Mutating an antibody Fv against beetle ATG10

The surface this antibody covers has two neighbouring parts: a polar helix with the loop that follows it, and an exposed stretch of beta sheet with a small hydrophobic patch. It belongs to the ubiquitin-like-conjugating enzyme ATG10 from Tenebrionidae, the darkling beetles. The structures and binding outcomes described here all come from computation, not measurement.

The target sequence is MNRKRDITLQIVHEPEGTDPFVTSGYAHRETMSASGDDGGGLSYEKFLECIKQIVQISNDIHDGWQLHSKEGVDTGGYITKKASQELEKSSEGAKLIALFEYHIAYNINYGVPVLCFLAWKQDGSSLQIEEYCEYNKKFSDYDILSTLTQLDHPVLCRPFLTLHPCRTRDVLDTFQNKSKNPVISWLSVISPFLDLRLEEEYIKAC

The starting Fv is VH: QVQLQQSGAELVRPGTSVKISCKASGYTFTNYGVGWVKQRPGHGLEWIGDIRLGNGGTNYNEKFKGKATLTADTSSSTAYMQLSSLTSEDSAVYFCATYRSDDMYWGQGTTLTVSS VL: DIQMTQSSSSFSVSLGDRTTITCKASEDIKLRLAWFQQKPGNAPRLLISGAVILATGVPSRFSGSGSGKDYTLSITSLQTEDVATYYCQQFLSLPYTFGGGTKLEIK

Predicted complex (target, then binder):
């Protein structure tokens, strides 16, 4: 039973803010490389180019990113990586080895990449959000803990853990006109909060 | 089902070169690298280098720079390793493998004997 | 280069016993370690990745543990098919070095 998802899906209430934004975002995504007024969307075409570059680098350094594509889904390209991490409980120094499956996919509704994941303990039981936060020193008493939630994977349509996507646009905005690979640049900012190590070889590609 | 098929055993003279092939089937492997490993009795396993089949990018163990040259032909899904200026120390079994974090396939090995 | 040391070159073990094989890195490799099984005449087979992740199709009697510099492969209830040589390999930095191997033999 520990491998089943017990977490109720959290529906982001502000999707109503995406109705005019999503329509505008699709038009802006197609023209955002030519427009200085686009706030942070990323076209799926550019996203796919970026994750293919991540996989190319990953194959060079053998750190495990794999490209997937789901047939019948227009924005169905995504990448996955399995990793093990040693986590330390901030209050007691207790340690836990956690198993992660990280996914980077495209959220068409927000026009942004998503970093989402599943986590387990070595005995096969799921690592719940509350327990994960106890072992993530970067989230102690910070507002970021309120953004860790369960949302459907944009391609697989089943629950994964993720940071709420509203902050993704803010991070992308700082890199849109300055980075050769805005997905890598965005990952460099957010991946440490989710215990995802990003090797220096990726940074060099920016 | 992924399969890596290596070329057959080689018996060669010192000072010559040899080219070992590693053909993949069951996957389109242009998105993955092929690594090469040397095994001699008493020396265990040594990583030689790898090549990414999509763009030909390579990494080499410094010990094998100048000895090994890695190439690939994406149209035939085949990776190659050329060993040059052969000596008796190059006599070994050579393996190719796909290097992925949670899934890995090995060729059957190619025995190279360098004899005068 | 990161040196990988397997201190025991061989063990003699009885069927059904629990066995551990150790691997020590010259520096912290941050769980970037794999374990391989190799039988005579065959290619190596991946058993464990990320120090602790059991590869697909590998029996649950195999497990990995450790962190930092010190890593262990455990086999519970040894079977005849587990008689092999076991290697660790680090994947933290180039060149991706192997340990020297540990051979399991039946008493």
């Amino acid at each position: 039973m520990n491998r089943k998802r017990d977490i109720t899906l959290q529906i982001v209430h502000e999707p109503e803010g995406t109705d005019p934004f999503v329509t505008s975002g699709y038009a802006h995504r197609e023209t955002m490389s030519a427009s200085g007024d686009d706030g942070g969307g990323l076209s799926y075409e550019k996203f796919l180019e970026c994750i293919k570059q991540i996989v190319q680098i990953s194959n060079d350094i053998h750190d495990g990113w794999q490209l997937h594509s789901k047939e019948g889904v227009d924005t169905g390209g995504y990448i996955t990586k399995k990793a093990s991490q040693e986590l330390e409980k901030s209050s007691e120094g207790a340690k836990l080895i956690a198993l992660f499956e990280y996914h980077i996919a495209y959220n068409i509704n927000y026009g942004v990449p998503v970093l989402c994941f599943l986590a387990w303990k070595q005995d096969g039981s799921s690592l719940q959000i509350e327990e994960y936060c106890e072992y993530n020193k970067k989230f102690s008493d910070y507002d970021i803990l309120s953004t860790l939630t369960q949302l459907d994977h944009p391609v697989l349509c089943r629950p994964f853990l993720t940071l709420h996507p509203c902050r993704t646009r803010d991070v992308l905005d700082t890199f849109q006109n300055k980075s050769k690979n805005p997905v890598i640049s965005w990952l460099s900012v957010i991946s440490p909060f989710l215990d995802l190590r990003l090797e220096e070889e990726y940074i060099k590609a920016c | 089902q992924v399969q890596l098929q290596q070329s057959g055993a080689e018996l060669v003279r010192p000072g010559t070169s040899v080219k070992i092939s590693c053909k993949a089937s069951g996957y389109t492997f242009t998105n993955y690298g092929v690594g090469w490993v040397k095994q001699r009795p008493g020396h265990g396993l040594e990583w030689i280098g790898d090549i990414r089949l999509g763009n030909g990018g390579t990494n080499y163990n410094e010990k094998f720079k100048g000895k090994a040259t890695l190439t690939a032909d994406t149209s035939s899904s085949t990776a190659y390793m050329q060993l040059s200026s052969l000596t008796s120390e190059d006599s070994a079994v050579y393996f190719c493998a796909t290097y992925r974090s949670d899934d890995m396939y090995w060729g059957q090995g190619t025995t190279l004997t360098v004899s005068s | 280069d990161i040196q990988m040391t397997q201190s025991s070159s061989s063990f003699s073990v009885s069927l059904g016993d629990r066995t551990t094989i150790t691997c020590k890195a010259s520096e912290d490799i941050k769980l970037r370690l794999a374990w391989f099984q190799q039988k005579p005449g065959n290619a190596p087979r991946l058993l464990i990745s990320g120090a602790v992740i059991l590869a697909t199709g590998v029996p649950s009697r195999f497990s990995g543990s450790g962190s930092g510099k010190d890593y262990t492969l455990s086999i519970t209830s040894l079977q005849t098919e587990d008689v092999a040589t076991y290697y660790c390999q680090q994947f933290l930095s180039l060149p991706y070095t192997f340990g020297g191997g540990t051979k399991l033999e039946i008493k």

Numbering runs sequentially along each chain, not by an antibody scheme. Binder residues carry VH or VL, and unprefixed residues belong to the target. Each candidate is built on the best design so far, the baseline, and compared with it.

At the start, VH reads the helix: VH R52 forms a salt bridge with D60, and VH N31 makes a backbone hydrogen bond to N59. Both chains gather around H62 in the adjoining loop. On the sheet, VH D102 pairs with K82, while the VL loops lie over S84, Q85 and I97.

With VH N55S + VH S101G in place, the Fv is predicted to bind better. In CDR-H3, VH S101 only grazes G64, whereas the glycine makes a backbone hydrogen bond to Q66, perhaps by letting the loop settle differently. VH position 55 has no steady contact either way. Elsewhere, VL I53 gains packing against K82, and VL K30 is no longer close to the like-charged R197. The two mutations cannot be credited separately, and both enter the baseline.

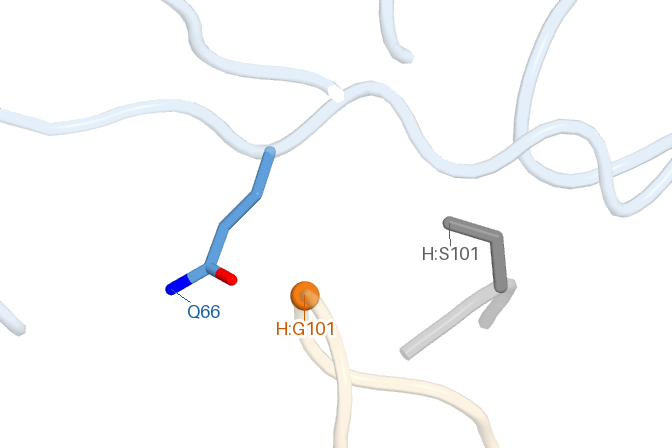
VH S101G beside Q66, with the old binder laid onto the new pose, the old side chain gray, the new one orange and target residues blue. Dashes in these pictures mark polar contacts in a single prediction; the text follows the consensus of the predictions, so the two can differ.

The prediction for VH Y32F + VH D102Q + VL G50I is a large loss, with no reliable pose to inspect. In the baseline, VH Y32 rests against N59, VH D102 pairs with K82, and the VL G50 backbone bonds to S84. Removing a hydroxyl, neutralizing a charge and adding a branched side chain could each disturb these contacts. The baseline stays.

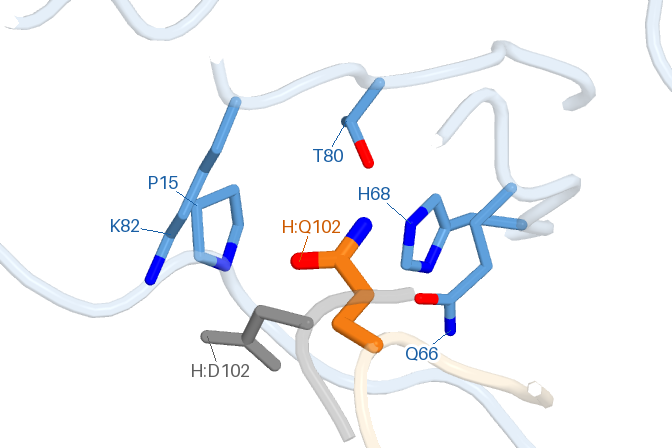
VH D102Q near Q66, T80 and K82, with the variant laid onto the earlier design's pose.

VH R100Q + VL G50P looks set to hurt binding in the model. In CDR-H3, VH R100 lies against Q66, while the shorter glutamine merely brushes N59. The proline in CDR-L2 keeps the backbone hydrogen bond to S84, but the pose shifts. New hydrogen bonds from VH S55 to D60 apparently do not compensate, and the pair is set aside.

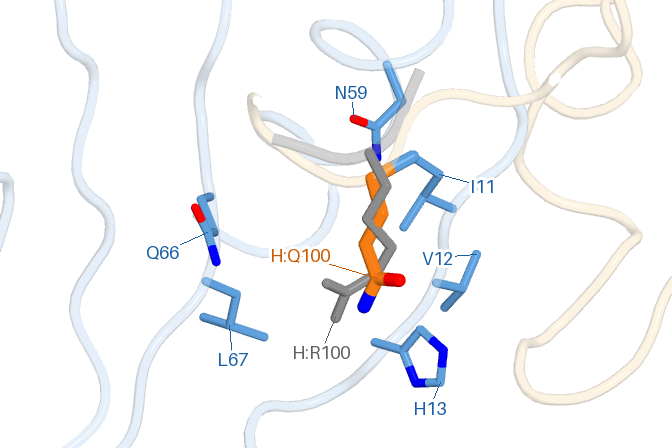
VH R100Q with N59, Q66 and L67 among the target residues around it.

The VH R100I + VL L31Y + VL F91H variant is predicted to bind worse and is dropped. The isoleucine loses the Q66 contact, and the histidine in CDR-L3 hardly reaches H62, where the phenylalanine packs. In CDR-L1, the tyrosine covers Q85, E86 and I97 instead of the leucine's S84 and Q85. VL V52 and VL I53 each lose a packing contact, as does VH D102, so the larger ring may unsettle the fit over the sheet.

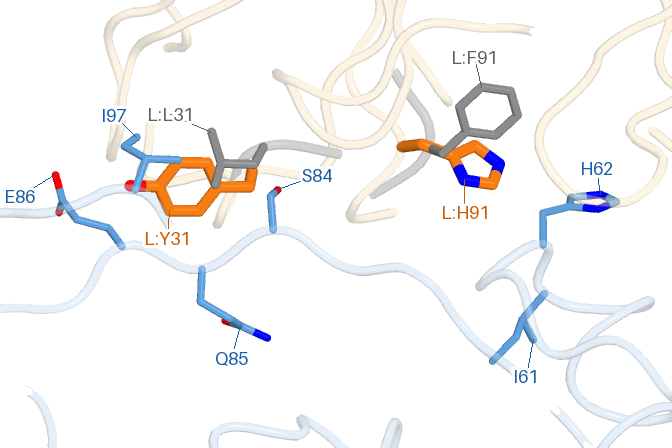
VL L31Y and VL F91H with I61, H62, S84, Q85, E86 and I97.

Consider VH R100L + VH G101Y, which leaves predicted binding about the same. The leucine makes no steady contact, and the tyrosine trades the glycine's backbone bond for a light touch on Q66. VH D102 picks up a hydrogen bond to Q66 and VH S55 one to D60, possibly offsetting those losses. Neither the arginine nor the glycine appears indispensable, but with no gain the baseline stands.

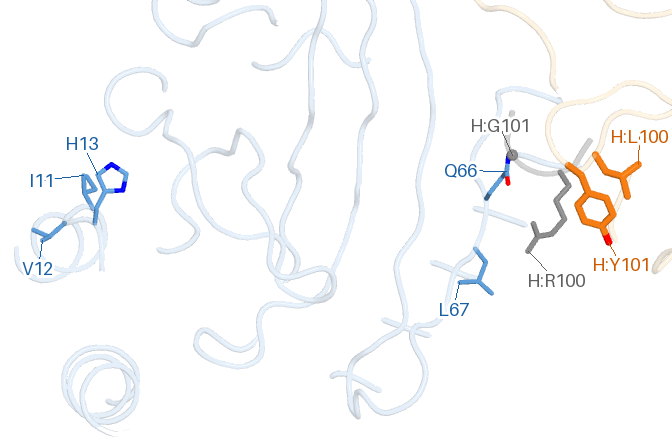
VH R100L and VH G101Y near V12, H13, Q66 and L67.

With VH Y32L + VH G101K, the Fv is expected to bind far worse, and no dependable pose emerges. The mutations remove the CDR-H1 ring lying against N59 and put a positive charge where glycine bonds to Q66. Since VH position 101 has already accepted tyrosine, bulk alone is an unlikely cause. The lost ring or the new charge is more suspect, and neither mutation is kept.

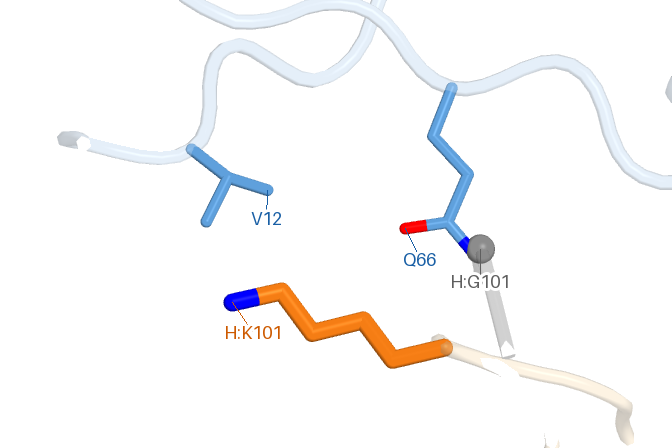
VH G101K with V12 and Q66.

The computed call for VH Y27T + VH Y32D + VL F91V is a large loss, without a trustworthy pose. VH Y27 has no steady target contact in the baseline, but VH Y32 packs against N59 and VL F91 against H62. Small replacements offer much less surface, and losing three aromatic rings might also loosen the loops themselves. The baseline is unchanged.

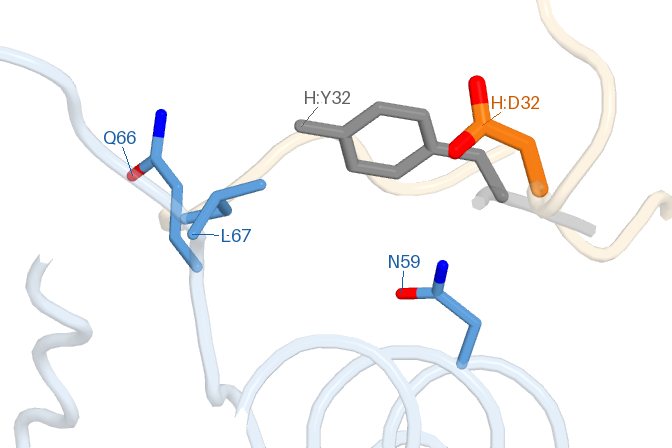
VH Y32D with N59, Q66 and L67.

VL K30Q + VL T56N seems to hurt predicted binding. Lysine and glutamine at VL position 30 both just skim R197, and the asparagine in CDR-L2 adds only a glancing contact with K82. Removing a positive charge near an arginine sounds helpful, but the contacts do not explain this result. The pair is left behind.

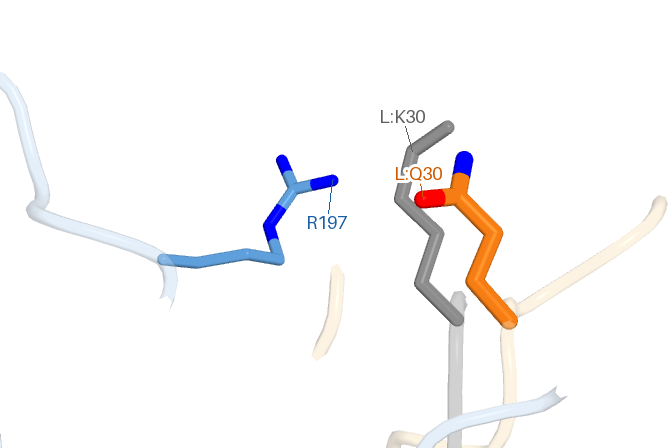
VL K30Q beside R197.

The VH Y27K + VH D102E variant brings no predicted gain or loss. VH position 27 stays without a steady target contact. The glutamate still packs against K82 but no longer forms the salt bridge, suggesting that this ion pair is not essential. The baseline keeps its tyrosine and aspartate.

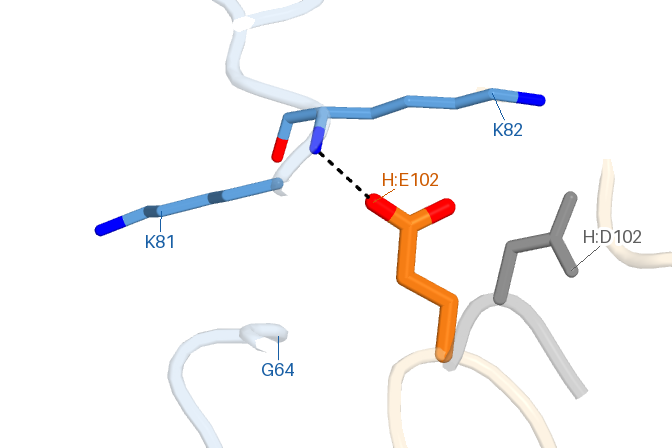
VH D102E with G64, K81 and K82.

Take VH G101F + VL V52I, which makes little difference to modelled binding. The phenylalanine gives up the backbone bond to Q66 and leans on K82. In CDR-L2, the isoleucine keeps the valine's contacts with I97 and Q122 but exchanges L99 for S84. The pose shifts, and VL I53 loses A83 and S84. This looks like an even trade, and neither mutation is adopted.

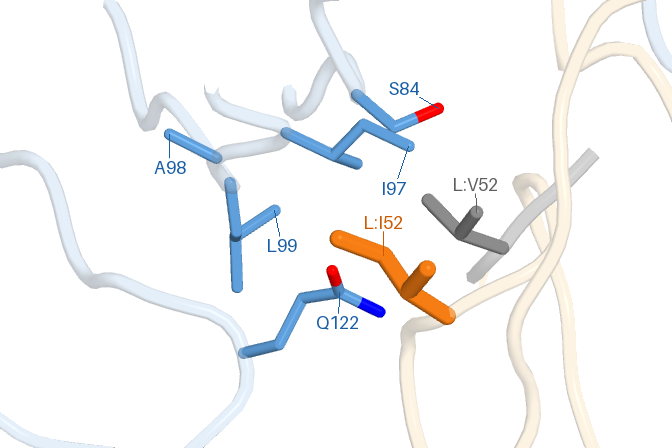
VL V52I with S84, I97, A98, L99 and Q122.

With VH N31D + VH L53R + VH G54R, the Fv is predicted to bind better. VH positions 53 and 54 in CDR-H2, previously without steady contacts, now both make backbone hydrogen bonds to D60. VH R54 also lies along Q53, Q56 and I57 and hydrogen bonds to Q53. Arginine plausibly suits this helix because its long stem can pack while its tip reaches a polar partner.

VH D31 keeps the backbone bond to N59 and adds a hydrogen bond to Q56. VH S55 now bonds to D60, and VH R52 gains a salt bridge with E201, though VH D102 stops packing against K82. The gain belongs to the three mutations together, and all join the baseline.

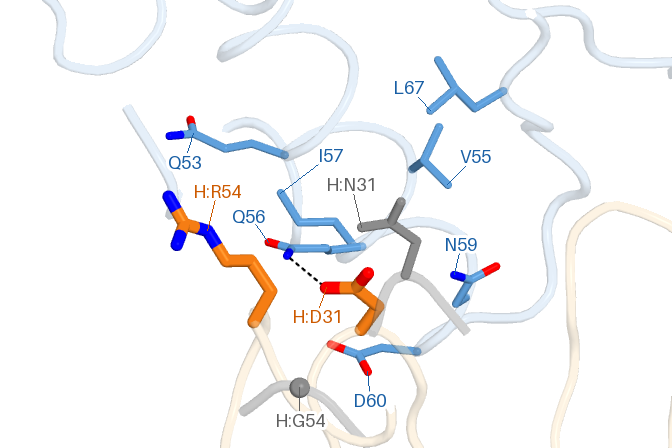
VH N31D and VH G54R with Q53, Q56, I57, N59 and D60.

The prediction for VL G50M + VL Y96L is a large loss. The methionine keeps the backbone bond to S84 and even packs against it, but the leucine in CDR-L3 loses the tyrosine's contact with H62. Across the interface, VH D31 lets go of Q56, VH R52 of E201, and VH R54 no longer packs against Q53. Either mutation might disturb how the two domains sit on the target, so the baseline holds.

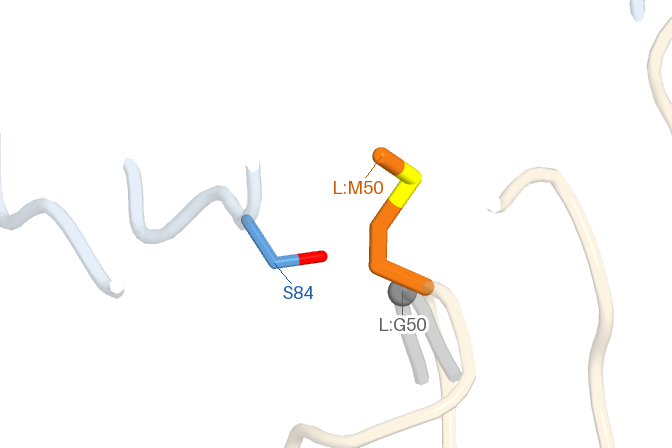
VL G50M beside S84.

VL L31Q + VL R32W appears to hurt predicted binding severely, leaving no credible pose. In the baseline, VL L31 packs against Q85 and I97, and VL R32 forms a salt bridge with E199. Glutamine is a more polar partner for I97, and tryptophan cannot supply the positive charge. Either could account for the loss, and both are discarded.

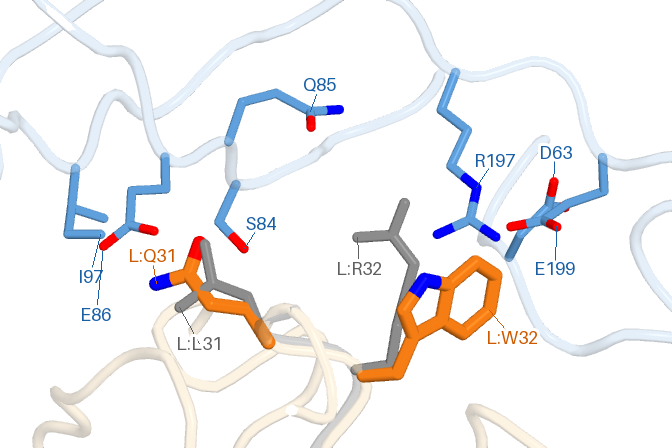
VL R32W and VL L31Q near Q85, I97, R197 and E199, with the variant laid onto the earlier design's pose.

The VL A51L + VL V52L variant is predicted to bind better and becomes the baseline. VL A51 has no steady contact, whereas the leucine reaches I97. VL V52 by now only brushes the sheet, but its replacement packs against S84, L99 and Q122 and makes a backbone hydrogen bond to S84. VL I53 also gains L99. Fuller coverage of the hydrophobic patch probably outweighs losing the VH G101 bond to N59 and the VL F91 packing on H62.

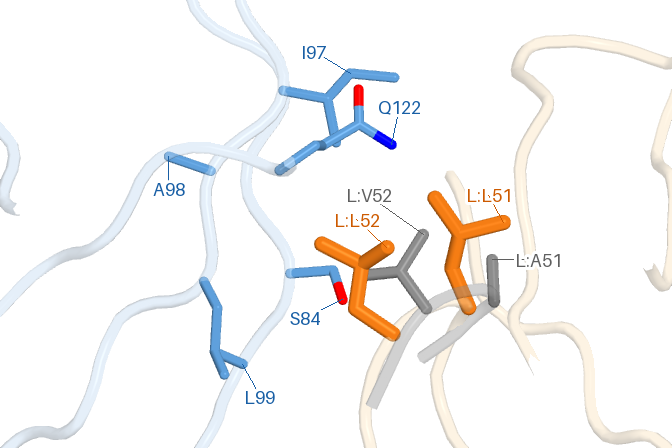
VL V52L and VL A51L with S84, I97, A98, L99 and Q122.

Consider VH G33A + VL F91H, which helps predicted binding. In CDR-H1, the glycine grazes D60 and the alanine grazes N59 and H62. The histidine loses the phenylalanine's faint touch on H62. VL L31 gains packing against I97, while the VH D31 bond to Q56, the VH R52 bridge to E201 and the VH S55 packing on D60 disappear. These contacts do not readily explain the gain. Both mutations are kept, and since VL F91H also appears in an earlier losing candidate, its value may depend on context.

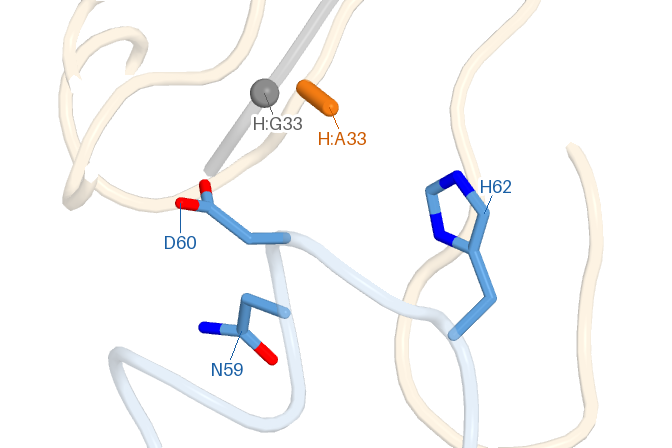
VH G33A with N59, D60 and H62.

That candidate is the best overall, with a confidently modelled interface and far better predicted binding than the start. It carries VH N31D + VH G33A + VH L53R + VH G54R + VH N55S + VH S101G, together with VL A51L + VL V52L + VL F91H.

Its sequence is VH: QVQLQQSGAELVRPGTSVKISCKASGYTFTDYAVGWVKQRPGHGLEWIGDIRRRSGGTNYNEKFKGKATLTADTSSSTAYMQLSSLTSEDSAVYFCATYRGDDMYWGQGTTLTVSS VL: DIQMTQSSSSFSVSLGDRTTITCKASEDIKLRLAWFQQKPGNAPRLLISGLLILATGVPSRFSGSGSGKDYTLSITSLQTEDVATYYCQQHLSLPYTFGGGTKLEIK

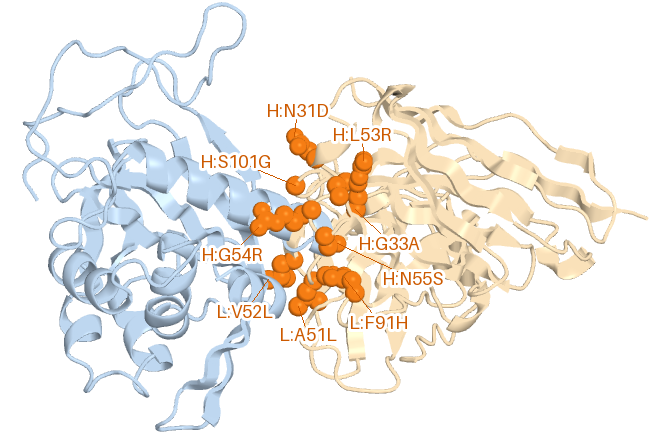
The whole final complex, with the target pale blue, the binder pale orange and side chains that differ from the start as orange spheres.

On the helix, the predictions favor a polar network centred on D60, supplied by VH R52, VH R53, VH R54 and VH S55, much of it through backbone hydrogen bonds. They favor a long side chain at VH position 54 lying along Q56 and I57, and aromatic rings at VH Y32 against N59 and VH Y99 against H62.

On the sheet, they favor aliphatic side chains at VL positions 31, 51, 52 and 53, around I97 and L99, with backbone bonds to S84 from VL G50 and VL L52. Complementary charges flank this patch: VL R32 faces E199, and VH D102 faces K82, although that bridge seems dispensable.

The changes to avoid are replacing VH Y32 or VL G50, which accompanies a predicted loss every time, and, on thinner evidence, disturbing VL L31, VL R32 or VL Y96. VH position 101 looks more forgiving, accepting glycine or an aromatic ring. No mutation is tested alone, so these preferences remain inferences from combinations.